User: The target is ribonuclease HI from Methanomassiliicoccales, an enzyme of the family that cuts the RNA strand of RNA–DNA hybrids. The starting design is a 66-residue minibinder.

Target sequence: MGLITYDIPESMKFQLFTDGGSRGNPGDSAYAYIIRDQEGREIASGSNYLGVMTNNEAEYHGLLAGLKEVQSRGGTEVEVFMDSELVIKQLKGQYRVKAANLAPLNKEAVDILSGMRTAKVTHVRREHEVIVKADALVNWTLDQHNLARQLRR

Starting binder sequence: SKALREAFKRKVQREFSDFSKAIEDFLQMLEGNDNASEEDKKIHKELSKKLKEMQKAHREFIKKLD

Co-folded model of the target and the binder:
């Protein structure tokens, strides 16, 4: 790392906002993530259809996809924002994750976070401006999937 | 009309997803609580069964709107 701190790029610390959703729970599911630098500038976003799964599975998939994108961009410090109280509490170790569908996802997420120089997970309300954007990406992805399915019929 | 059924289906799916997630989250917290009582375990078993029944009923209801 650099020897002169005022020359060190600030791009190694990121804010990661993720959301996931399921229509029916279980049902058609998708995730989205949005990555911001420390100045609040969006530097990446992504969304994908996941197939049929639960809301909580979709939330974890969005978290994992977002964390991997942070890693690929050289991020060593991350603050994660999600509107899921359950997932945040599970990441903080407040509840054991015994459900077979969530335990491996939780383990992978914790492994990535523990490898960061610093990691913080923060619950934010559904109305948070960036979470609203992530939710819109999730819904757009599900709408596009549904439209494509209808056109094939 | 088909447009009306699709709009209603989308609304019902959103509301059921929120409702069922609240139940699922509670069940996950109970399961992950090391201090869970025998009453908590009984509640978990009963609610898990009811949630599965409601999820099945929801899928059948949505299919009727297709």
């Amino acid at each position: 790392m650099g020897l002169i701190t005022y020359d060190i790029p600030e791009s190694m610390k990121f804010q990661l906002f993720t959301d996931g959703g399921s229509r029916g729970n279980p049902g058609d599911s998708a995730y989205a993530y949005i990555i911001r630098d420390q100045e609040g500038r969006e530097i990446a976003s992504g969304s994908n259809y996941l197939g049929v799964m639960t809301n909580n599975e979709a939330e974890y998939h969005g978290l994992l996809a977002g964390l991997k994108e942070v890693q690929s961009r050289g991020g060593t410090e991350v603050e994660v924002f999600m509107d899921s109280e359950l997932v945040i509490k599970q990441l903080k170790g407040q509840y054991r994750v015994k459900a077979a569908n969530l335990a491996p996802l939780n383990k992978e997420a914790v492994d990535i976070l523990s490898g960061m120089r610093t990691a913080k997970v923060t619950h934010v309300r559904r109305e948070h401006e960036v979470i609203v954007k992530a939710d819109a990406l999730v819904n757009w992805t599900l709408d596009q999937h549904n439209l494509a399915r209808q056109l094939r019929r | 009309s088909k447009a009306l059924r699709e709009a209603f289906k989308r609304k019902v799916q959103r509301e059921f997803s929120d409702f069922s997630k609240a139940i699922e989250d509670f069940l996950q917290m109970l399961e992950g609580n090391d201090n869970a009582s025998e009453e908590d375990k009984k509640i978990h078993k009963e609610l898990s069964k009811k949630l599965k029944e409601m999820q099945k009923a929801h899928r059948e209801f949505i299919k009727k709107l297709d």

What is the site like?

Reply: The site includes a stretch from the target's Ser22 to Pro26, the polar Asn55 and Asn56, and a more hydrophobic patch of Leu86, Tyr95 and Leu102, with charged residues such as Arg96, Arg126 and Asp143 nearby. The binder's first helix lies along this surface, and its second reaches the target's Gly24–Pro26 loop. All structures and outcomes here are computational predictions from a structural model, plausible but not measured. Each trial is compared with the parent sequence, meaning the best design so far.

User: What does the first trial, D25Y in the first helix, do?

Reply: It scores far below the parent sequence. The binder's Asp25 hydrogen-bonds to the target's Asn56 and rests against Leu86. With tyrosine, the model finds no reliable binding arrangement, perhaps because the ring cannot fit where a short polar group sits.

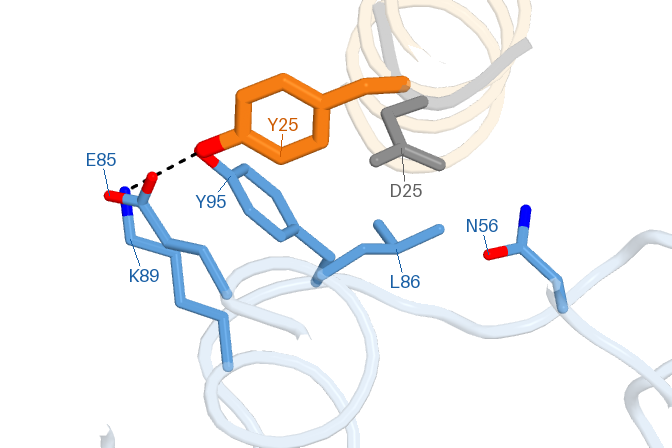
D25Y beside the target's Asn56, Leu86 and Tyr95, with the old side chain in gray, the new one in orange and target residues in blue. Here and below, any dashes link polar atoms that lie close in one sampled model; only those that persist from model to model count as bonds in the text.

User: And D18V, in the same helix?

Reply: The score hardly moves. The binder's Asp18 forms a salt bridge with the target's Arg126, whereas valine makes no lasting contact. That charge pair appears to contribute little.

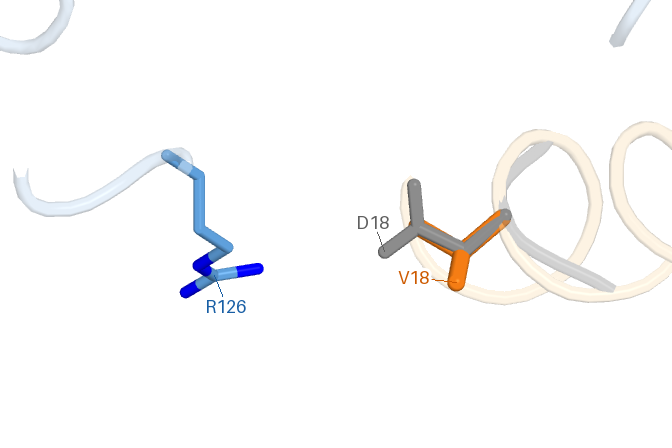
D18V near the target's Arg126.

User: How does Q28W, further along that helix, fare?

Reply: It is predicted to bind much more weakly. The binder's Gln28 lies against the target's Leu86 and Leu102, but tryptophan leaves the complex without a dependable placement. Leucines generally welcome hydrophobic partners, so the size or shape of the double ring may be the difficulty.

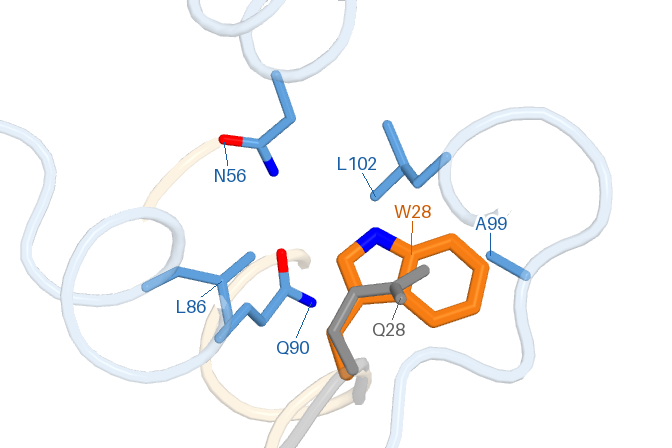
Q28W among the target's Asn56, Leu86, Ala99 and Leu102.

User: What about H58F, in the second helix?

Reply: The modelled interaction gets stronger, and H58F enters the parent sequence. Both rings lie against the target's Gly24. Glycine leaves its backbone exposed, and a nonpolar phenyl ring may cover it more favorably than polar histidine does.

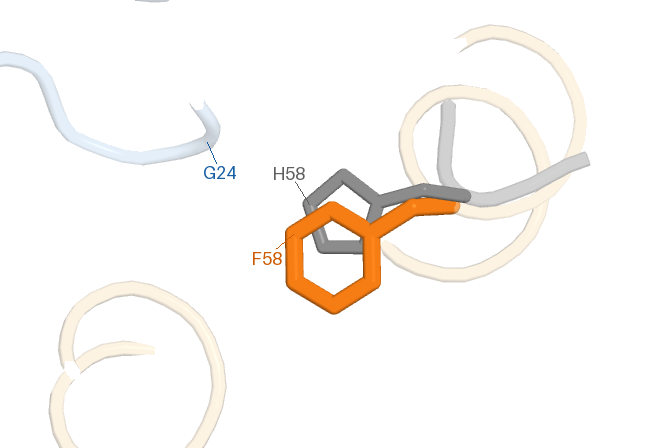
H58F next to the target's Gly24.

User: What happens with S17Y, in the first helix?

Reply: The binder is far less likely to bind, by the model. Its Ser17 hydrogen-bonds to the backbone of the target's Ser22 and Gly24, while the tyrosine variant has no well-defined docking position. So close an approach probably leaves no room for a ring.

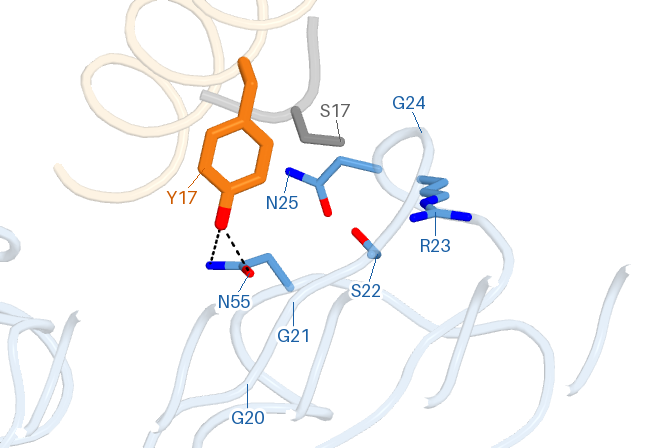
S17Y by the target's Ser22, Arg23, Gly24 and Asn25.

User: And E6V, near the start of that helix?

Reply: Predicted binding stays about the same. The binder's Glu6 hydrogen-bonds to the target's Asn146 and Gln150, and valine keeps neither bond. At the edge of the site, water may replace such partners at little cost.

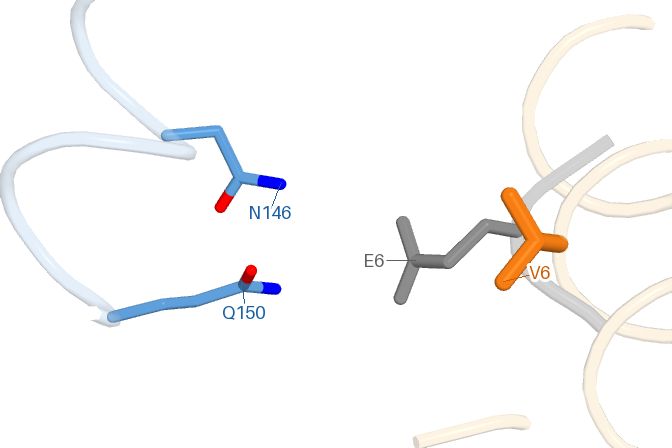
E6V near the target's Asn146 and Gln150.

User: What does F58S do?

Reply: It is expected to reduce affinity. The binder's Phe58 covers the target's Gly24, whereas serine makes no consistent contact, presumably being too short to reach.

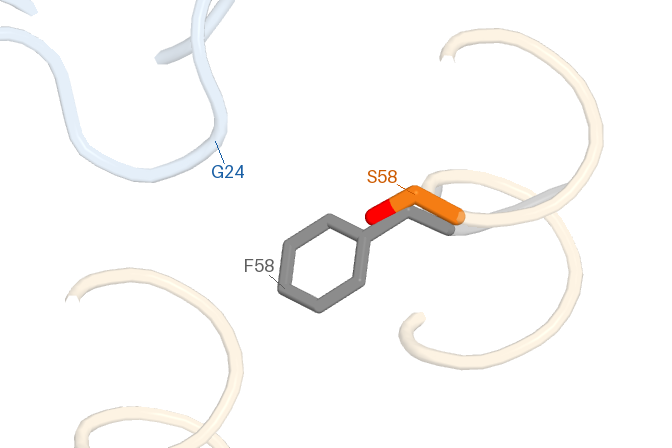
F58S opposite the target's Gly24.

User: And the neighboring R59N?

Reply: It scores below the parent sequence. Arginine and asparagine both only graze the target's Pro26, so the direct contacts do not explain this. Elsewhere, the binder's Phe16 loses contact with the target's Gly24, which may reflect a small shift.

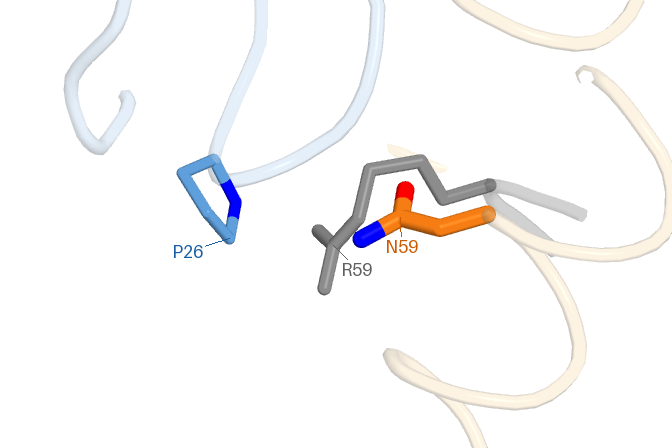
R59N near the target's Pro26.

User: How does Q13W/Q28Y/Q55V, spanning both helices, turn out?

Reply: The modelled interaction gets much weaker. The binder's Trp13 extends the glutamine's contact from the target's Arg23 to Gly24, and Tyr28 adds Asn56 and Ala99 to the two leucines. Val55 touches the target's Asn25 but gives up the glutamine's hydrogen bond to that backbone and its contact with Pro26. New hydrogen bonds appear elsewhere, while the binder's Arg10 and Phe58 lose contact with Arg23 and Gly24, respectively. This trial alone cannot assign blame to one substitution.

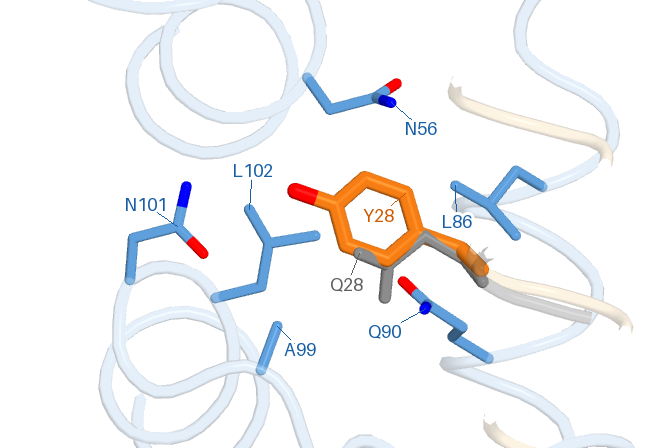
Q28Y, as part of the triple substitution, among the target's Asn56, Leu86, Ala99 and Leu102.

User: What about S17G?

Reply: The variant is predicted to bind more weakly. The binder loses Ser17's hydrogen bonds to the target's backbone, glycine only brushes Asn25 and Asn55, and the binder's Phe16 comes away from Gly24. Given the tyrosine result, this position seems to need a hydroxyl on a small side chain. Glycine may also loosen the helix.

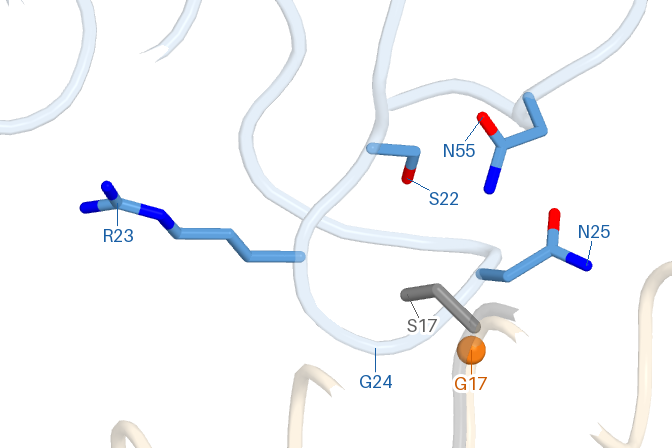
S17G beside the target's Ser22, Gly24, Asn25 and Asn55.

User: What does Q28Y do by itself?

Reply: It scores above the parent sequence and is carried forward. Tyrosine keeps the glutamine's contacts with the target's Leu86 and Leu102 and also reaches Asn56 and Ala99. The binder's Glu31 trades its packing against the target's Lys98 for a backbone hydrogen bond. A single ring with a polar tip seems to suit this partly hydrophobic patch, so the triple's loss probably involves Q13W, Q55V or the combination.

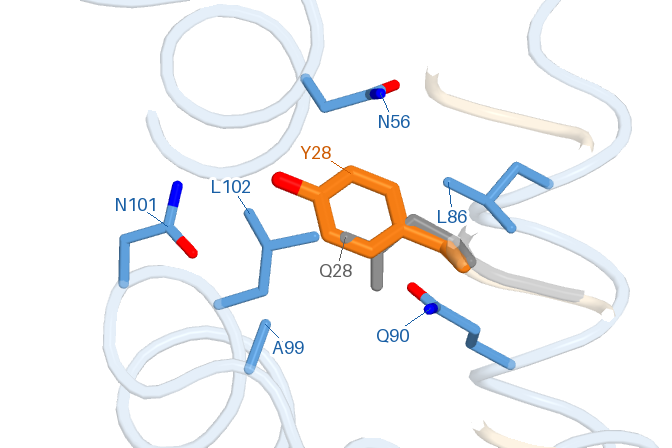
Q28Y with the target's Asn56, Leu86, Ala99 and Leu102.

User: And N33D, in the loop between the helices?

Reply: The predicted affinity is essentially unchanged. The binder's Asn33 lies against the target's Tyr95, and the similarly sized aspartate touches it only lightly. Neither the looser contact nor the added charge seems to matter much.

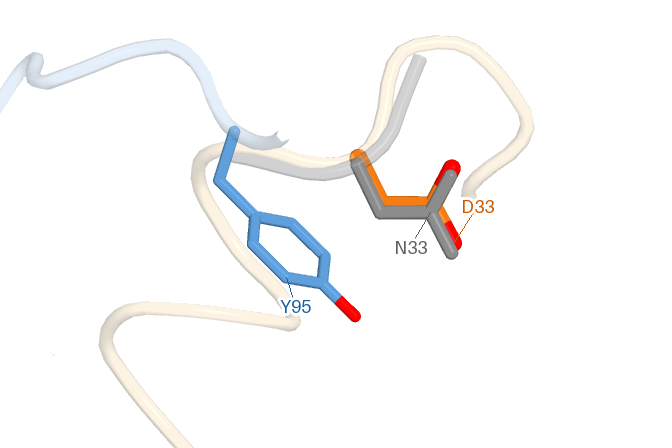
N33D next to the target's Tyr95.

User: What comes of Y28D/F58H/K64L?

Reply: The combination is expected to reduce affinity sharply. Of the tyrosine's partners, the binder's Asp28 keeps only the target's Leu86, and His58 just skims Gly24. Position 64, late in the second helix, stays off the target with either residue, and the binder's Gln55 loses contact with the target's Pro26. Giving up both Tyr28 and Phe58 is a plausible cause, though the effects cannot be separated.

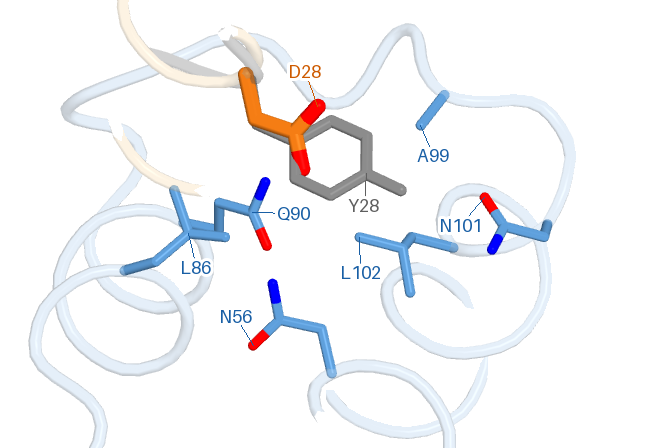
Y28D among the target's Asn56, Leu86, Ala99 and Leu102.

User: And L30V/I43L/Q55R?

Reply: This variant is more likely to bind, by the model, and becomes the parent sequence. Positions 30 and 43, one in each helix, make no persistent target contact before or after. The binder's Arg55, like the glutamine, hydrogen-bonds to the backbone of the target's Asn25 and lies against Pro26. The binder's Glu24 switches its hydrogen bond from Asn25 to Asn56, while Phe16 and Phe58 lose contact with Gly24. These contacts do not clearly explain the gain, and no single substitution can take the credit.

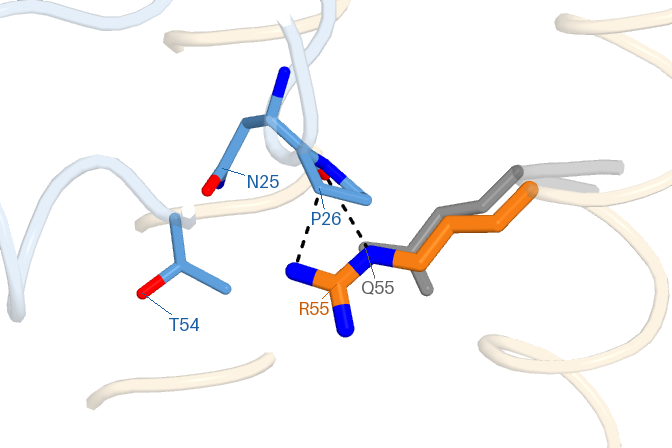
Q55R beside the target's Asn25, Pro26 and Thr54.

User: How does Q13K/S20N/E24K, all in the first helix, fare?

Reply: It scores far below the parent sequence. There, the binder's Gln13 rests against the target's Arg23, Ser20 hydrogen-bonds to Asn25, and Glu24 to Asn56. The variant has no trustworthy bound structure. Lys13 might repel Arg23, and the other substitutions might disrupt the hydrogen bonds, but their individual effects are unknown.

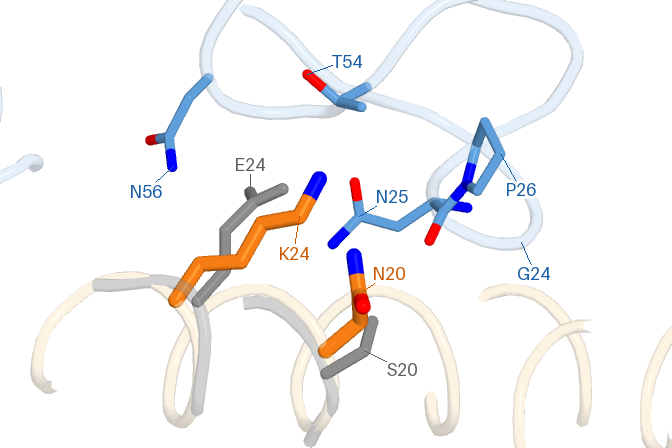
S20N and E24K, with the variant overlaid on the earlier design's pose, near the target's Asn25, Pro26 and Asn56.

User: What about Y28W?

Reply: The modelled interaction becomes much weaker. Tryptophan still meets the target's Leu86, Ala99 and Leu102, but not Asn56. The binder's Glu24 moves its hydrogen bond from Asn56 back to Asn25, and Glu31 loses its backbone bond with Lys98. As with Q28W, the larger ring seems to fit poorly, here perhaps by displacing the helix.

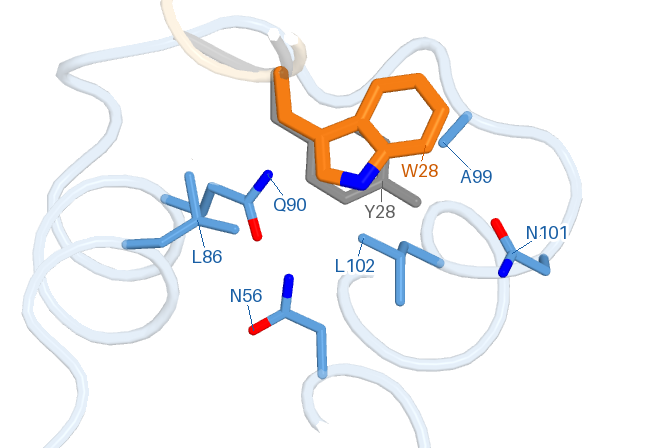
Y28W among the target's Asn56, Leu86, Ala99 and Leu102.

User: And R10K, early in the first helix?

Reply: It scores about level with the parent sequence, which stays as it is. Lysine, like arginine, forms a salt bridge with the target's Asp143 and lies against the like-charged Arg23. Either long, positive side chain appears to serve.

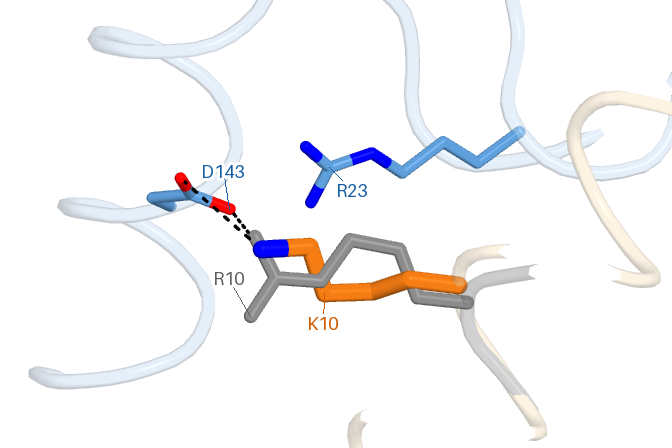
R10K with the target's Arg23 and Asp143.

User: Which design is best overall?

Reply: The one carrying Q28Y/L30V/I43L/Q55R/H58F. It scores far above the starting design, and its interface is predicted with confidence.

Final binder sequence: SKALREAFKRKVQREFSDFSKAIEDFLYMVEGNDNASEEDKKLHKELSKKLKEMRKAFREFIKKLD

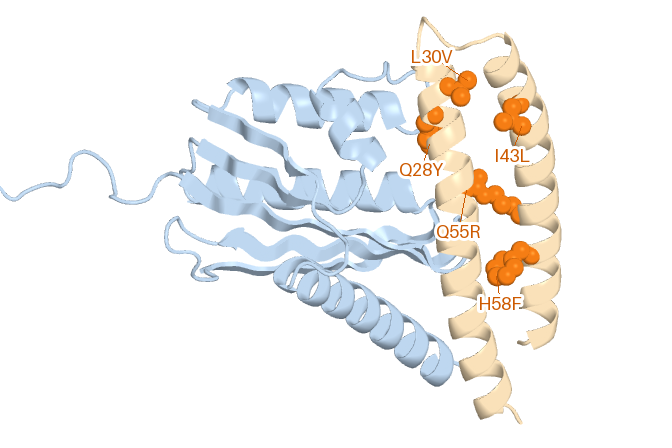
The whole final complex, with the target in pale blue, the binder in pale orange and the side chains that differ from the start as orange spheres.

User: What does this target want from a binder?

Reply: The predictions favor a first helix with compact polar residues where it approaches the target closely: Ser17 against the backbone from Ser22 to Asn25, and Asp25 against Asn56. At binder position 28 they favor tyrosine, spanning the target's Asn56, Leu86, Ala99 and Leu102. The binder's Gln13, Ser20 and Glu24 are worth keeping, though the evidence covers them only as a group. Met29, Gly32 and Asp34 anchor the end of the helix and the loop to the target's Tyr95 and Arg96, but are untested.

On the binder's second helix, the model prefers phenylalanine to histidine or serine at position 58, although its Gly24 contact is absent from the final complex, and arginine to asparagine at 59. At 55, a long hydrogen-bond donor appears to suit the target's Asn25 and Pro26. Binder positions 6, 10, 18 and 33 tolerate the substitutions tried. The predictions argue against tyrosine at 17 or 25, glycine at 17, and tryptophan at 28.